# A nanobody against a DUF6673 family protein, edit by edit

The target, a DUF6673 family protein from *Abiotrophia defectiva*, possibly a single domain of it: MKAIKIKSTTMPINFEDDNGNIVLSFEFSKDDKSIKKLTEVQETMIKEVEAVLKTDKEPETLETAKKALEKAFDSLLGKGAFTKIYALNKSIFICMQYLVAVVDSIIEEITNERETQLMGKYTNLA

The starting nanobody: DVQLVESGGGLVQPGGSLRLSCAASESIIRLFLLAWYRQGPGEQRELVAVINLLGSTVYADSVKGRFTISRDNAKNMVYLLMSNLRPEDTAVYYCNRYLSTPWGQGTQVTVSS

Predicted structure:
């Protein structure tokens, strides 16, 4: 009788320096609860785009933009994730680039493992 | 990676309307944030509109209420519907993933009487 092998549901999220050394590492769980959080982050991230646009013209909104990014990062990567990521560059604009890259990587991973129709169901909730 | 090609630009009178199109080389259902930018004569490129996978949008203040970004994931298209056009909307318009390079050739919009 063959055993049923348990599949891995985690993927690493790594930040590397110019030499390819990992300087910060997180894990994203691909379980149902975490996939739901990814969907919720999409609405949060559109607000983060809006906040970043405002900070360019209204510097007093910087703290609002940081709080929005913190909510998104910590929801996906665990409590305290944004604090560590922000410390890399101390720039909300760069952190927004990081968040886009993280979300894109997770979506790509899930899509490659699942049919587009299933991933489309999660992303087209209207 | 995914190539995005802009079209639909042209000459319009002030107060007119125009719809820009952006055709993707691959499925856009995996593309999280898609955006329109523009660059006017002698100006820096500026963000005009962003749309996420769920259809939520953000607009620059200068275009709010006049422009509408949309996406058609089945057709791999992004659109910018521009209404009540003004001379200051004259620019080359670019479609891209938010915060991504490289840029396409863009499509010229000229608002003049």
């Amino acid at each position: 009788m063959k055993a049923i092998k348990i599949k891995s549901t985690t993927m690493p999220i790594n930040f590397e320096d110019d030499n390819g050394n990992i300087v910060l590492s997180f894990e994203f769980s691909k379980d149902d609860k975490s996939i739901k959080k990814l969907t919720e982050v999409q609405e949060t991230m559109i607000k983060e785009v809006e906040a970043v646009l405002k900070t360019d013209k209204e510097p007093e909104t910087l703290e609002t933009a940081k709080k929005a990014l913190e909510k998104a990062f910590d929801s996906l990567l665990g409590k305290g994730a944004f604090t560590k990521i922000y410390a890399l560059n101390k720039s909300i604009f760069i952190c927004m680039q990081y968040l886009v890259a993280v979300v894109d990587s997770i979506i790509e991973e899930i899509t490659n493992e699942r049919e587009t129709q299933l991933m489309g169901k999660y992303t087209n909730l209207a | 990676d995914v190539q995005l090609v802009e079209s639909g630009g042209g000459l319009v009178q002030p107060g007119g309307s125009l719809r820009l199109s952006c055709a993707a080389s691959e499925s856009i259902i995996r593309l999280f944030l898609l955006a329109w930018y523009r660059q006017g004569p002698g100006e820096q490129r500026e963000l005009v509109a962003v749309i996420n996978l769920l259809g939520s949008t953000v607009y620059a203040d200068s275009v709010k209420g006049r422009f509408t970004i949309s996406r058609d994931n089945a057709k791999n298209m992004v659109y910018l519907l521009m209404s009540n056009l003004r001379p200051e909307d004259t620019a080359v318009y670019y479609c891209n993933r938010y915060l991504s390079t490289p840029w396409g050739q863009g499509t010229q919009v000229t608002v003049s009487s």

The site is mostly helical. One target stretch presents Gln42, Glu43, Met45, Ile46, Val49 and Glu50, and another presents Met96, Val100, Asp104 and Ile107. Nonpolar side chains thus lie among polar and acidic ones, and all three of the nanobody's CDR loops reach them.

Numbering runs sequentially along each chain, without an antibody scheme. Every structure and outcome here comes from computation, and no affinity has been measured. Each step edits the parent, meaning the best design so far.

## Step 1: N52K

N52K, in CDR2, is predicted to impair binding severely. The binder's Asn52 hydrogen-bonds to the backbone of target Gln42, whereas the lysine variant has no reliable docked structure. A long, charged side chain probably fits poorly so close to the helix.

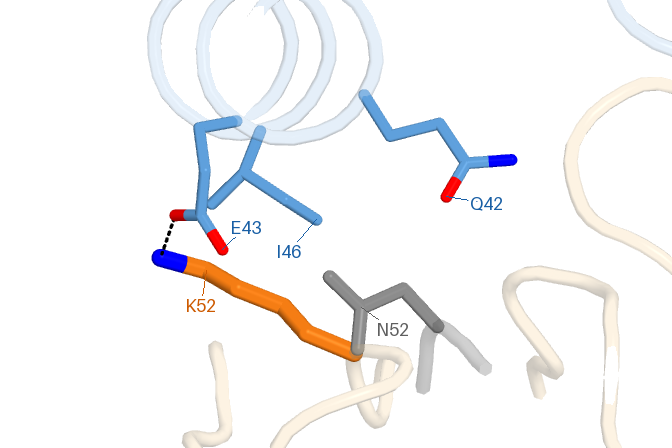
N52K near target Gln42, Glu43 and Ile46, with the old side chain gray, the new one orange and target residues blue. In every panel, a dashed line is a polar contact in that particular model; only those that persist from model to model count as bonds in the text.

## Step 2: L54F

With L54F, also in CDR2, the nanobody is predicted to bind worse. Leucine rests against target Glu43, while phenylalanine lies against Thr39 and Gln42. The binder's Val50 and Ser56 lose touch with target Ile46, although Asn52 gains it, suggesting that the bulky ring unsettles the loop.

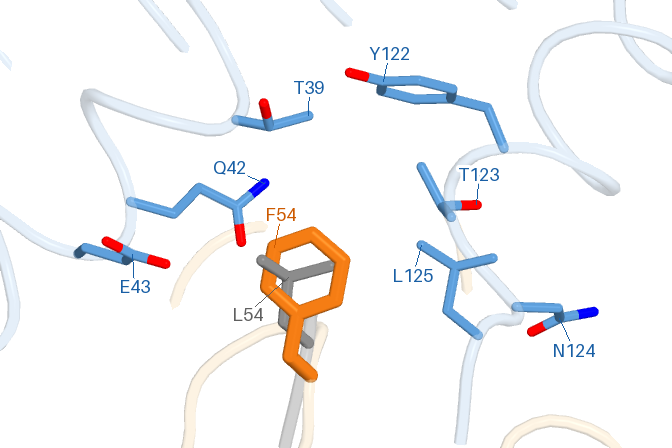
L54F with target Thr39, Gln42 and Glu43.

## Step 3: T57S

T57S is expected to enhance affinity, and it enters the parent. Both threonine and serine only graze target Ile46 from CDR2. The gains lie elsewhere: binder Phe32 reaches target Val100, and the backbone of binder Leu53 hydrogen-bonds to target Gln42. Removing a methyl group may let the loop settle differently.

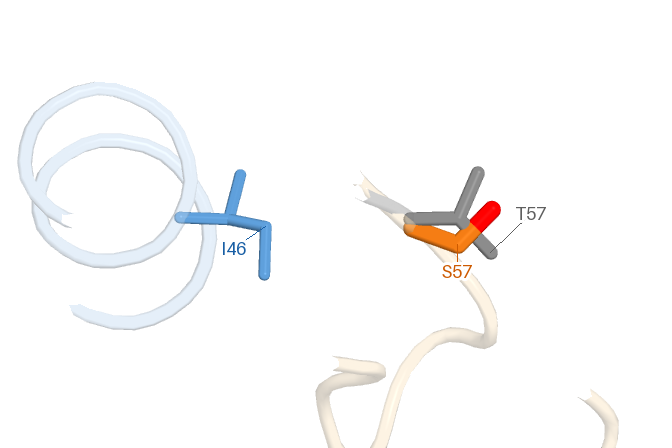
T57S beside target Ile46.

## Step 4: N52A

A large reduction in affinity is expected from N52A. The parent's asparagine hydrogen-bonds to target Glu43 and the Gln42 backbone, while alanine merely nestles against Gln42 and Ile46. A new backbone hydrogen bond from binder Leu54 to target Gln42 does not compensate. Taken with step 1, this suggests that the position needs a compact polar group.

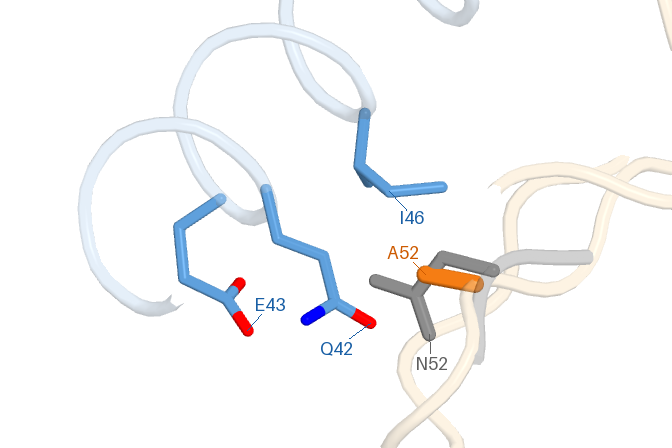
N52A with target Gln42, Glu43 and Ile46.

## Step 5: Y98M

In CDR3, Y98M is predicted to impair binding. Tyrosine lies against target Val49 and Met96, and methionine keeps only Val49. A broad ring probably spans this nonpolar patch better than a slender, flexible chain.

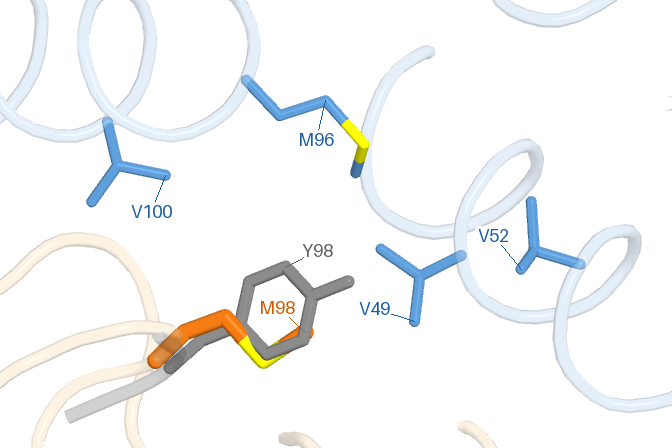
Y98M among target Val49, Val52, Met96 and Val100.

## Step 6: R97F

The R97F variant is predicted to bind worse. Arg97, in CDR3, forms a salt bridge with target Asp104, whereas phenylalanine finds no lasting partner. Binder Arg30 picks up a bridge to target Glu108, but that apparently cannot replace a positive charge beside Asp104.

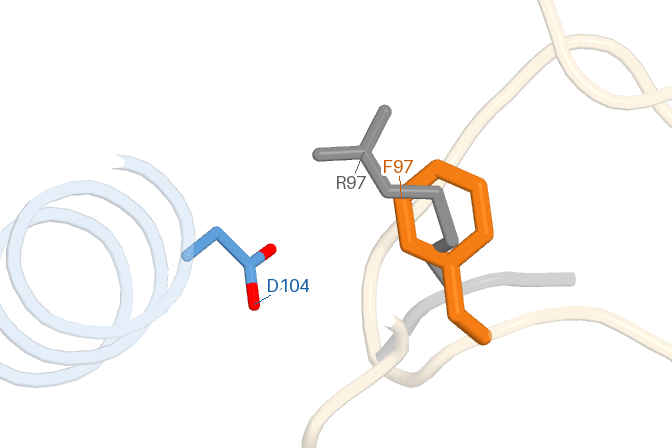
R97F opposite target Asp104.

## Step 7: F32Y

F32Y, which adds a hydroxyl in CDR1, is predicted to improve binding and is carried forward. Phenylalanine contacts target Val41, Gln42, Met45, Val100 and Val103, with a backbone hydrogen bond to Asp104. Tyrosine instead lies on Asp104 and Ile107, perhaps because its polar tip prefers a more exposed setting.

The whole nanobody shifts. Its Ile28 meets target Thr111, and its Leu31 gains Ile107 and a backbone hydrogen bond to Gln42, while its Asn52 and Leu53 lose their bonds to Gln42. The benefit may come from this broader rearrangement.

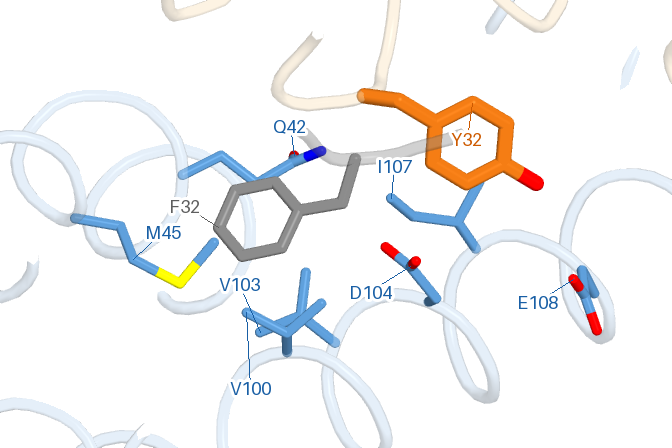
F32Y with target residues including Gln42, Val100, Asp104 and Ile107.

## Step 8: V58F

V58F, in CDR2, leaves predicted binding about the same, so the parent keeps valine. Both side chains touch target Ile46 and Glu50, and the ring extends to target Leu53. There seems to be room here, but little reward for filling it.

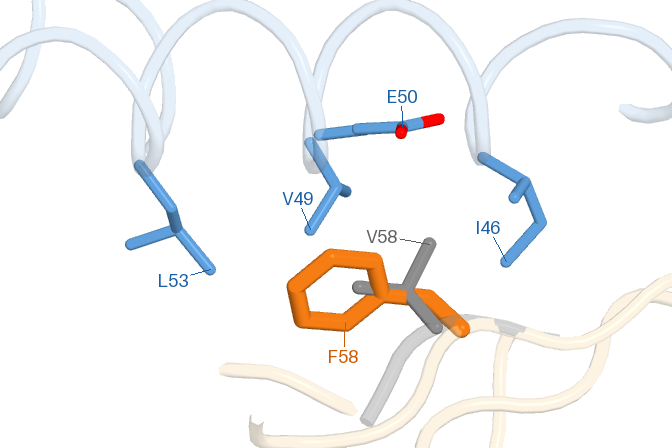
V58F alongside target Ile46, Val49, Glu50 and Leu53.

## Step 9: Y98R

Y98R is expected to reduce affinity sharply. The parent's tyrosine now covers target Val49, Met96 and Val100, while the arginine variant cannot be placed with confidence. Burying a charge against these nonpolar residues is probably costly.

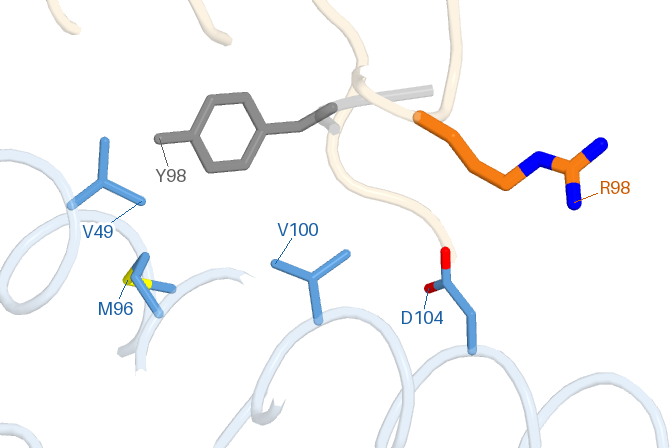
Y98R laid onto the parent's pose, with target Val49, Met96, Val100 and Asp104.

## Step 10: Y32V

Little change in affinity is expected from Y32V, and tyrosine stays. Valine trades tyrosine's packing on target Asp104 and Ile107 for Gln42 and Val103, plus a backbone hydrogen bond to Asp104. The pose shifts, undoing the contacts that binder Ile28 and Leu31 gained in step 7, while binder Val50 regains target Val49. Position 32 therefore seems able to work without a ring, in a different arrangement.

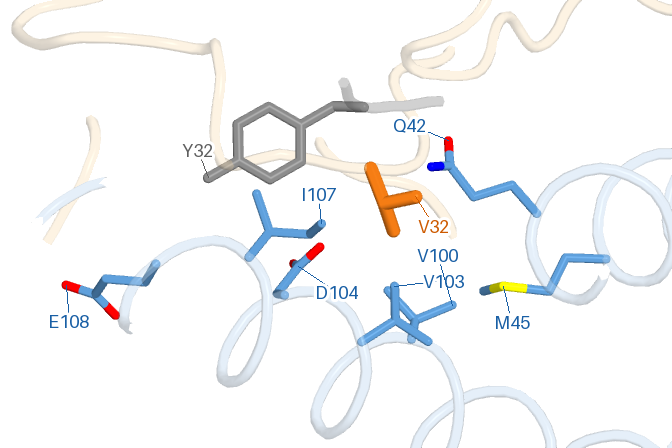
Y32V with target residues including Gln42, Val103, Asp104 and Ile107.

## Step 11: Y32L and Y98E

Together, Y32L and Y98E are predicted to bind far worse. In the parent, Tyr32 rests on target Asp104 and Ile107, and Tyr98 on Val49, Met96 and Val100. The variant yields no dependable complex. A charge at 98 is the likelier cause, given steps 9 and 10, but neither edit is tested alone.

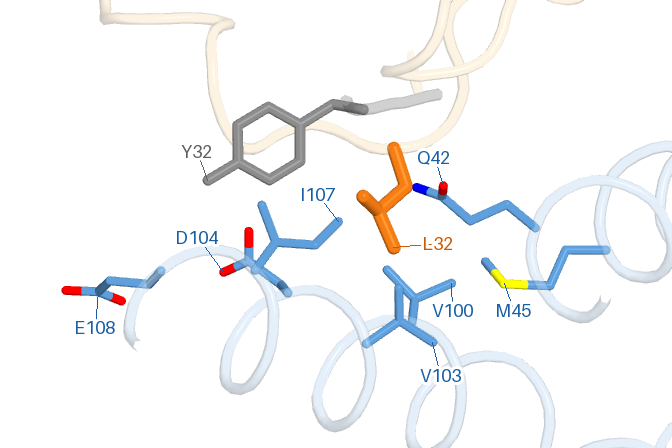
Y32L with target residues including Val103, Asp104 and Ile107.

## Step 12: L31K

L31K, in CDR1, is predicted to impair binding greatly. Leucine leans on target Ile107, and its backbone hydrogen-bonds to Gln42. Lysine only brushes Asp104 and Glu108, the pose moves, and binder Asn52 and Leu54 lose contacts with target Glu43. Nearby acids do not guarantee a salt bridge, and leucine's nonpolar packing appears to be worth more.

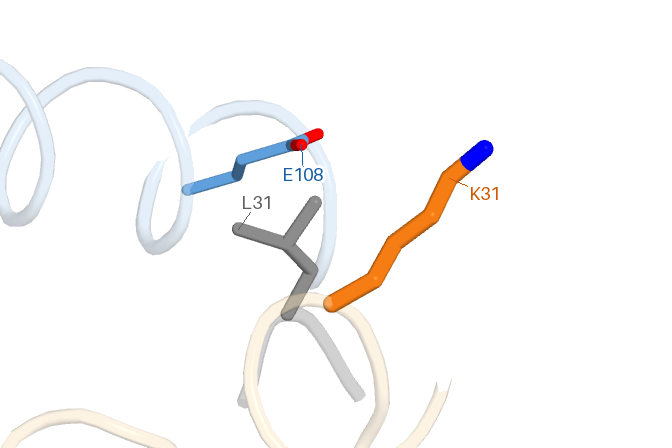
L31K near target Glu108, with the old binder laid onto the new pose.

## Step 13: L33R

With L33R, also in CDR1, the design is predicted to bind much worse. Leucine sits against target Met45, and the arginine variant has no trustworthy pose. This largely nonpolar spot probably accommodates neither arginine's size nor its charge.

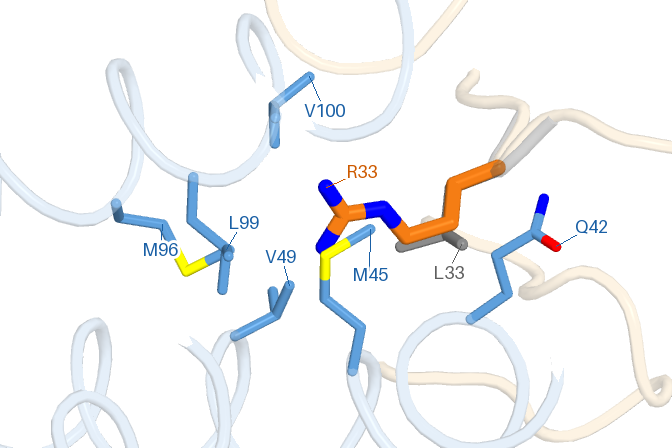
L33R laid onto the parent's pose, with target residues including Gln42, Met45 and Val49.

## Step 14: L33M

L33M is expected to enhance affinity and becomes part of the parent. Methionine keeps leucine's contact with target Met45 and adds Gln42 and Ile46. As the pose adjusts, binder Asn52 recovers its hydrogen bond to the target Gln42 backbone, although binder Asp61 loses a salt bridge to target Lys57. An unbranched, uncharged chain may follow the helix surface more closely.

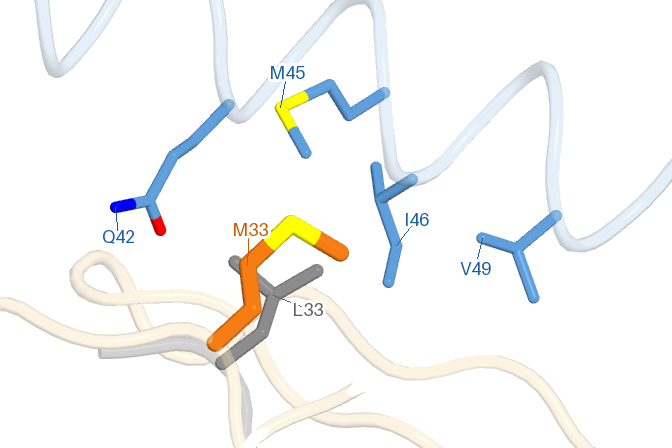
L33M against target Gln42, Met45, Ile46 and Val49.

## Step 15: I28N and L54I

The pair I28N and L54I is predicted to improve binding, and both edits are kept. In CDR1, Ile28 touches target Ile107, Glu108 and Thr111, whereas asparagine makes no persistent contact. In CDR2, isoleucine meets target Thr39 and Glu43 just as leucine does. Binder Leu31 gains target Ile35, while binder Tyr32 and Arg97 lose polar links to target Glu108. These contacts do not clearly explain the gain, and neither edit can be credited alone.

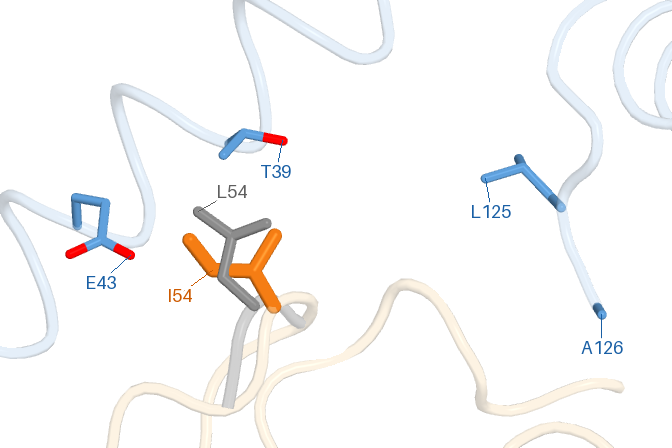
L54I with target Thr39, Glu43, Leu125 and Ala126.

## Step 16: M33F

M33F is expected to reduce affinity substantially. Methionine fits against target Gln42, Met45 and Ile46, but phenylalanine leaves the docking uncertain. Being nonpolar is apparently not enough here, since a rigid ring may not fit where methionine can bend.

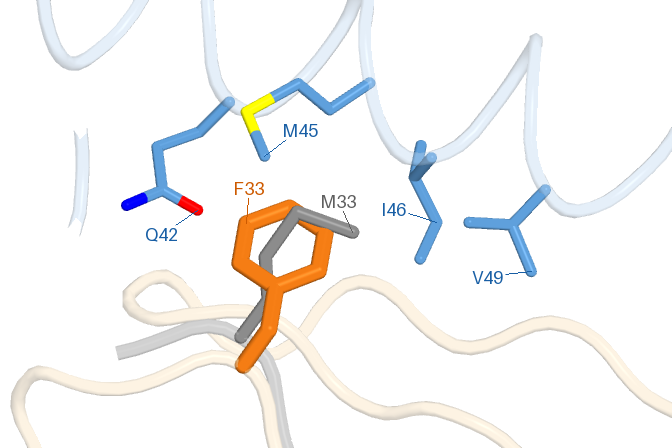
M33F with target Gln42, Met45, Ile46 and Val49.

## Step 17: V50Y and L53Q

Combining V50Y and L53Q in CDR2 is predicted to impair binding severely. The parent's Val50 contacts target Ile46 and Val49, and its Leu53 lies on target Thr39 and Gln42, with a backbone hydrogen bond to the latter. No convincing pose emerges for the variant. Crowding at 50, added polarity at 53, or both could be responsible.

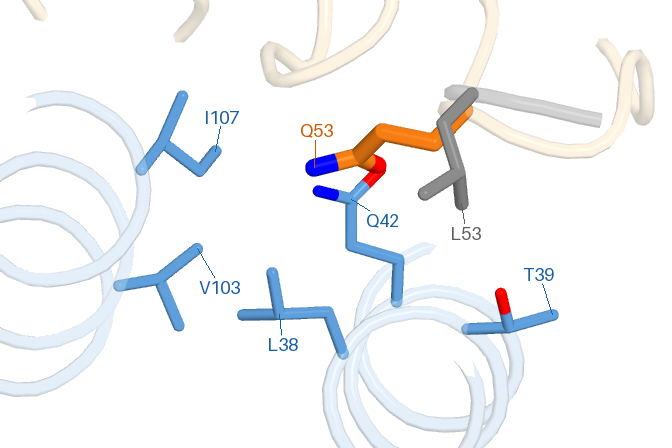
L53Q laid onto the parent's pose, with target residues including Thr39, Gln42 and Ile107.

## The resulting design

The best design comes from step 15 and carries I28N, F32Y, L33M, L54I and T57S. Its interface is modelled with confidence, and it is predicted to bind far better than the starting nanobody.

Its sequence: DVQLVESGGGLVQPGGSLRLSCAASESNIRLYMLAWYRQGPGEQRELVAVINLIGSSVYADSVKGRFTISRDNAKNMVYLLMSNLRPEDTAVYYCNRYLSTPWGQGTQVTVSS

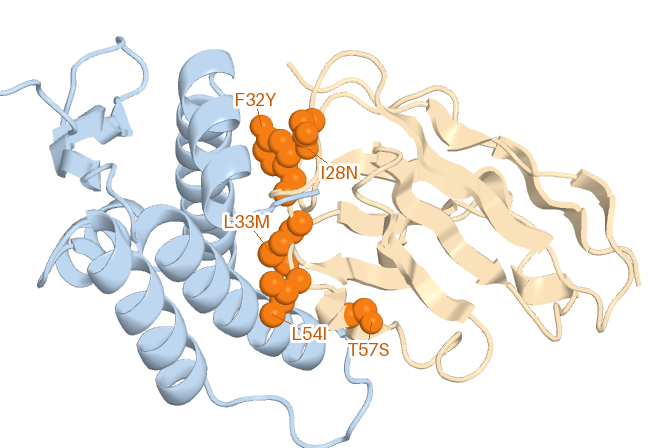
The whole final complex, with the target pale blue, the binder pale orange and side chains that differ from the start as orange spheres.

## What this target wants from a binder

The predictions favor well-fitted, uncharged side chains on the target's nonpolar patches: binder Leu31 against Ile35 and Ile107, flexible Met33 against Met45 and Ile46, and aromatic Tyr98 over Val49 and Val100. They also favor specific polar partners, with compact Asn52 at target Gln42 and Glu43, and positive Arg97 at target Asp104.

Elsewhere on the binder, serine is preferred to threonine at 57. There is latitude at 32, where tyrosine and valine fare alike, and at 58, which accepts valine or phenylalanine. Val50 and Leu53 are best retained, and Asn28 and Ile54 adopted together, though the evidence for each comes only from paired edits.

The predictions argue against positive charges at binder positions 31, 33, 52 and 98, despite the site's many acids. They also disfavor phenylalanine at 33, 54 and 97, and removing either the amide at 52 or the ring at 98.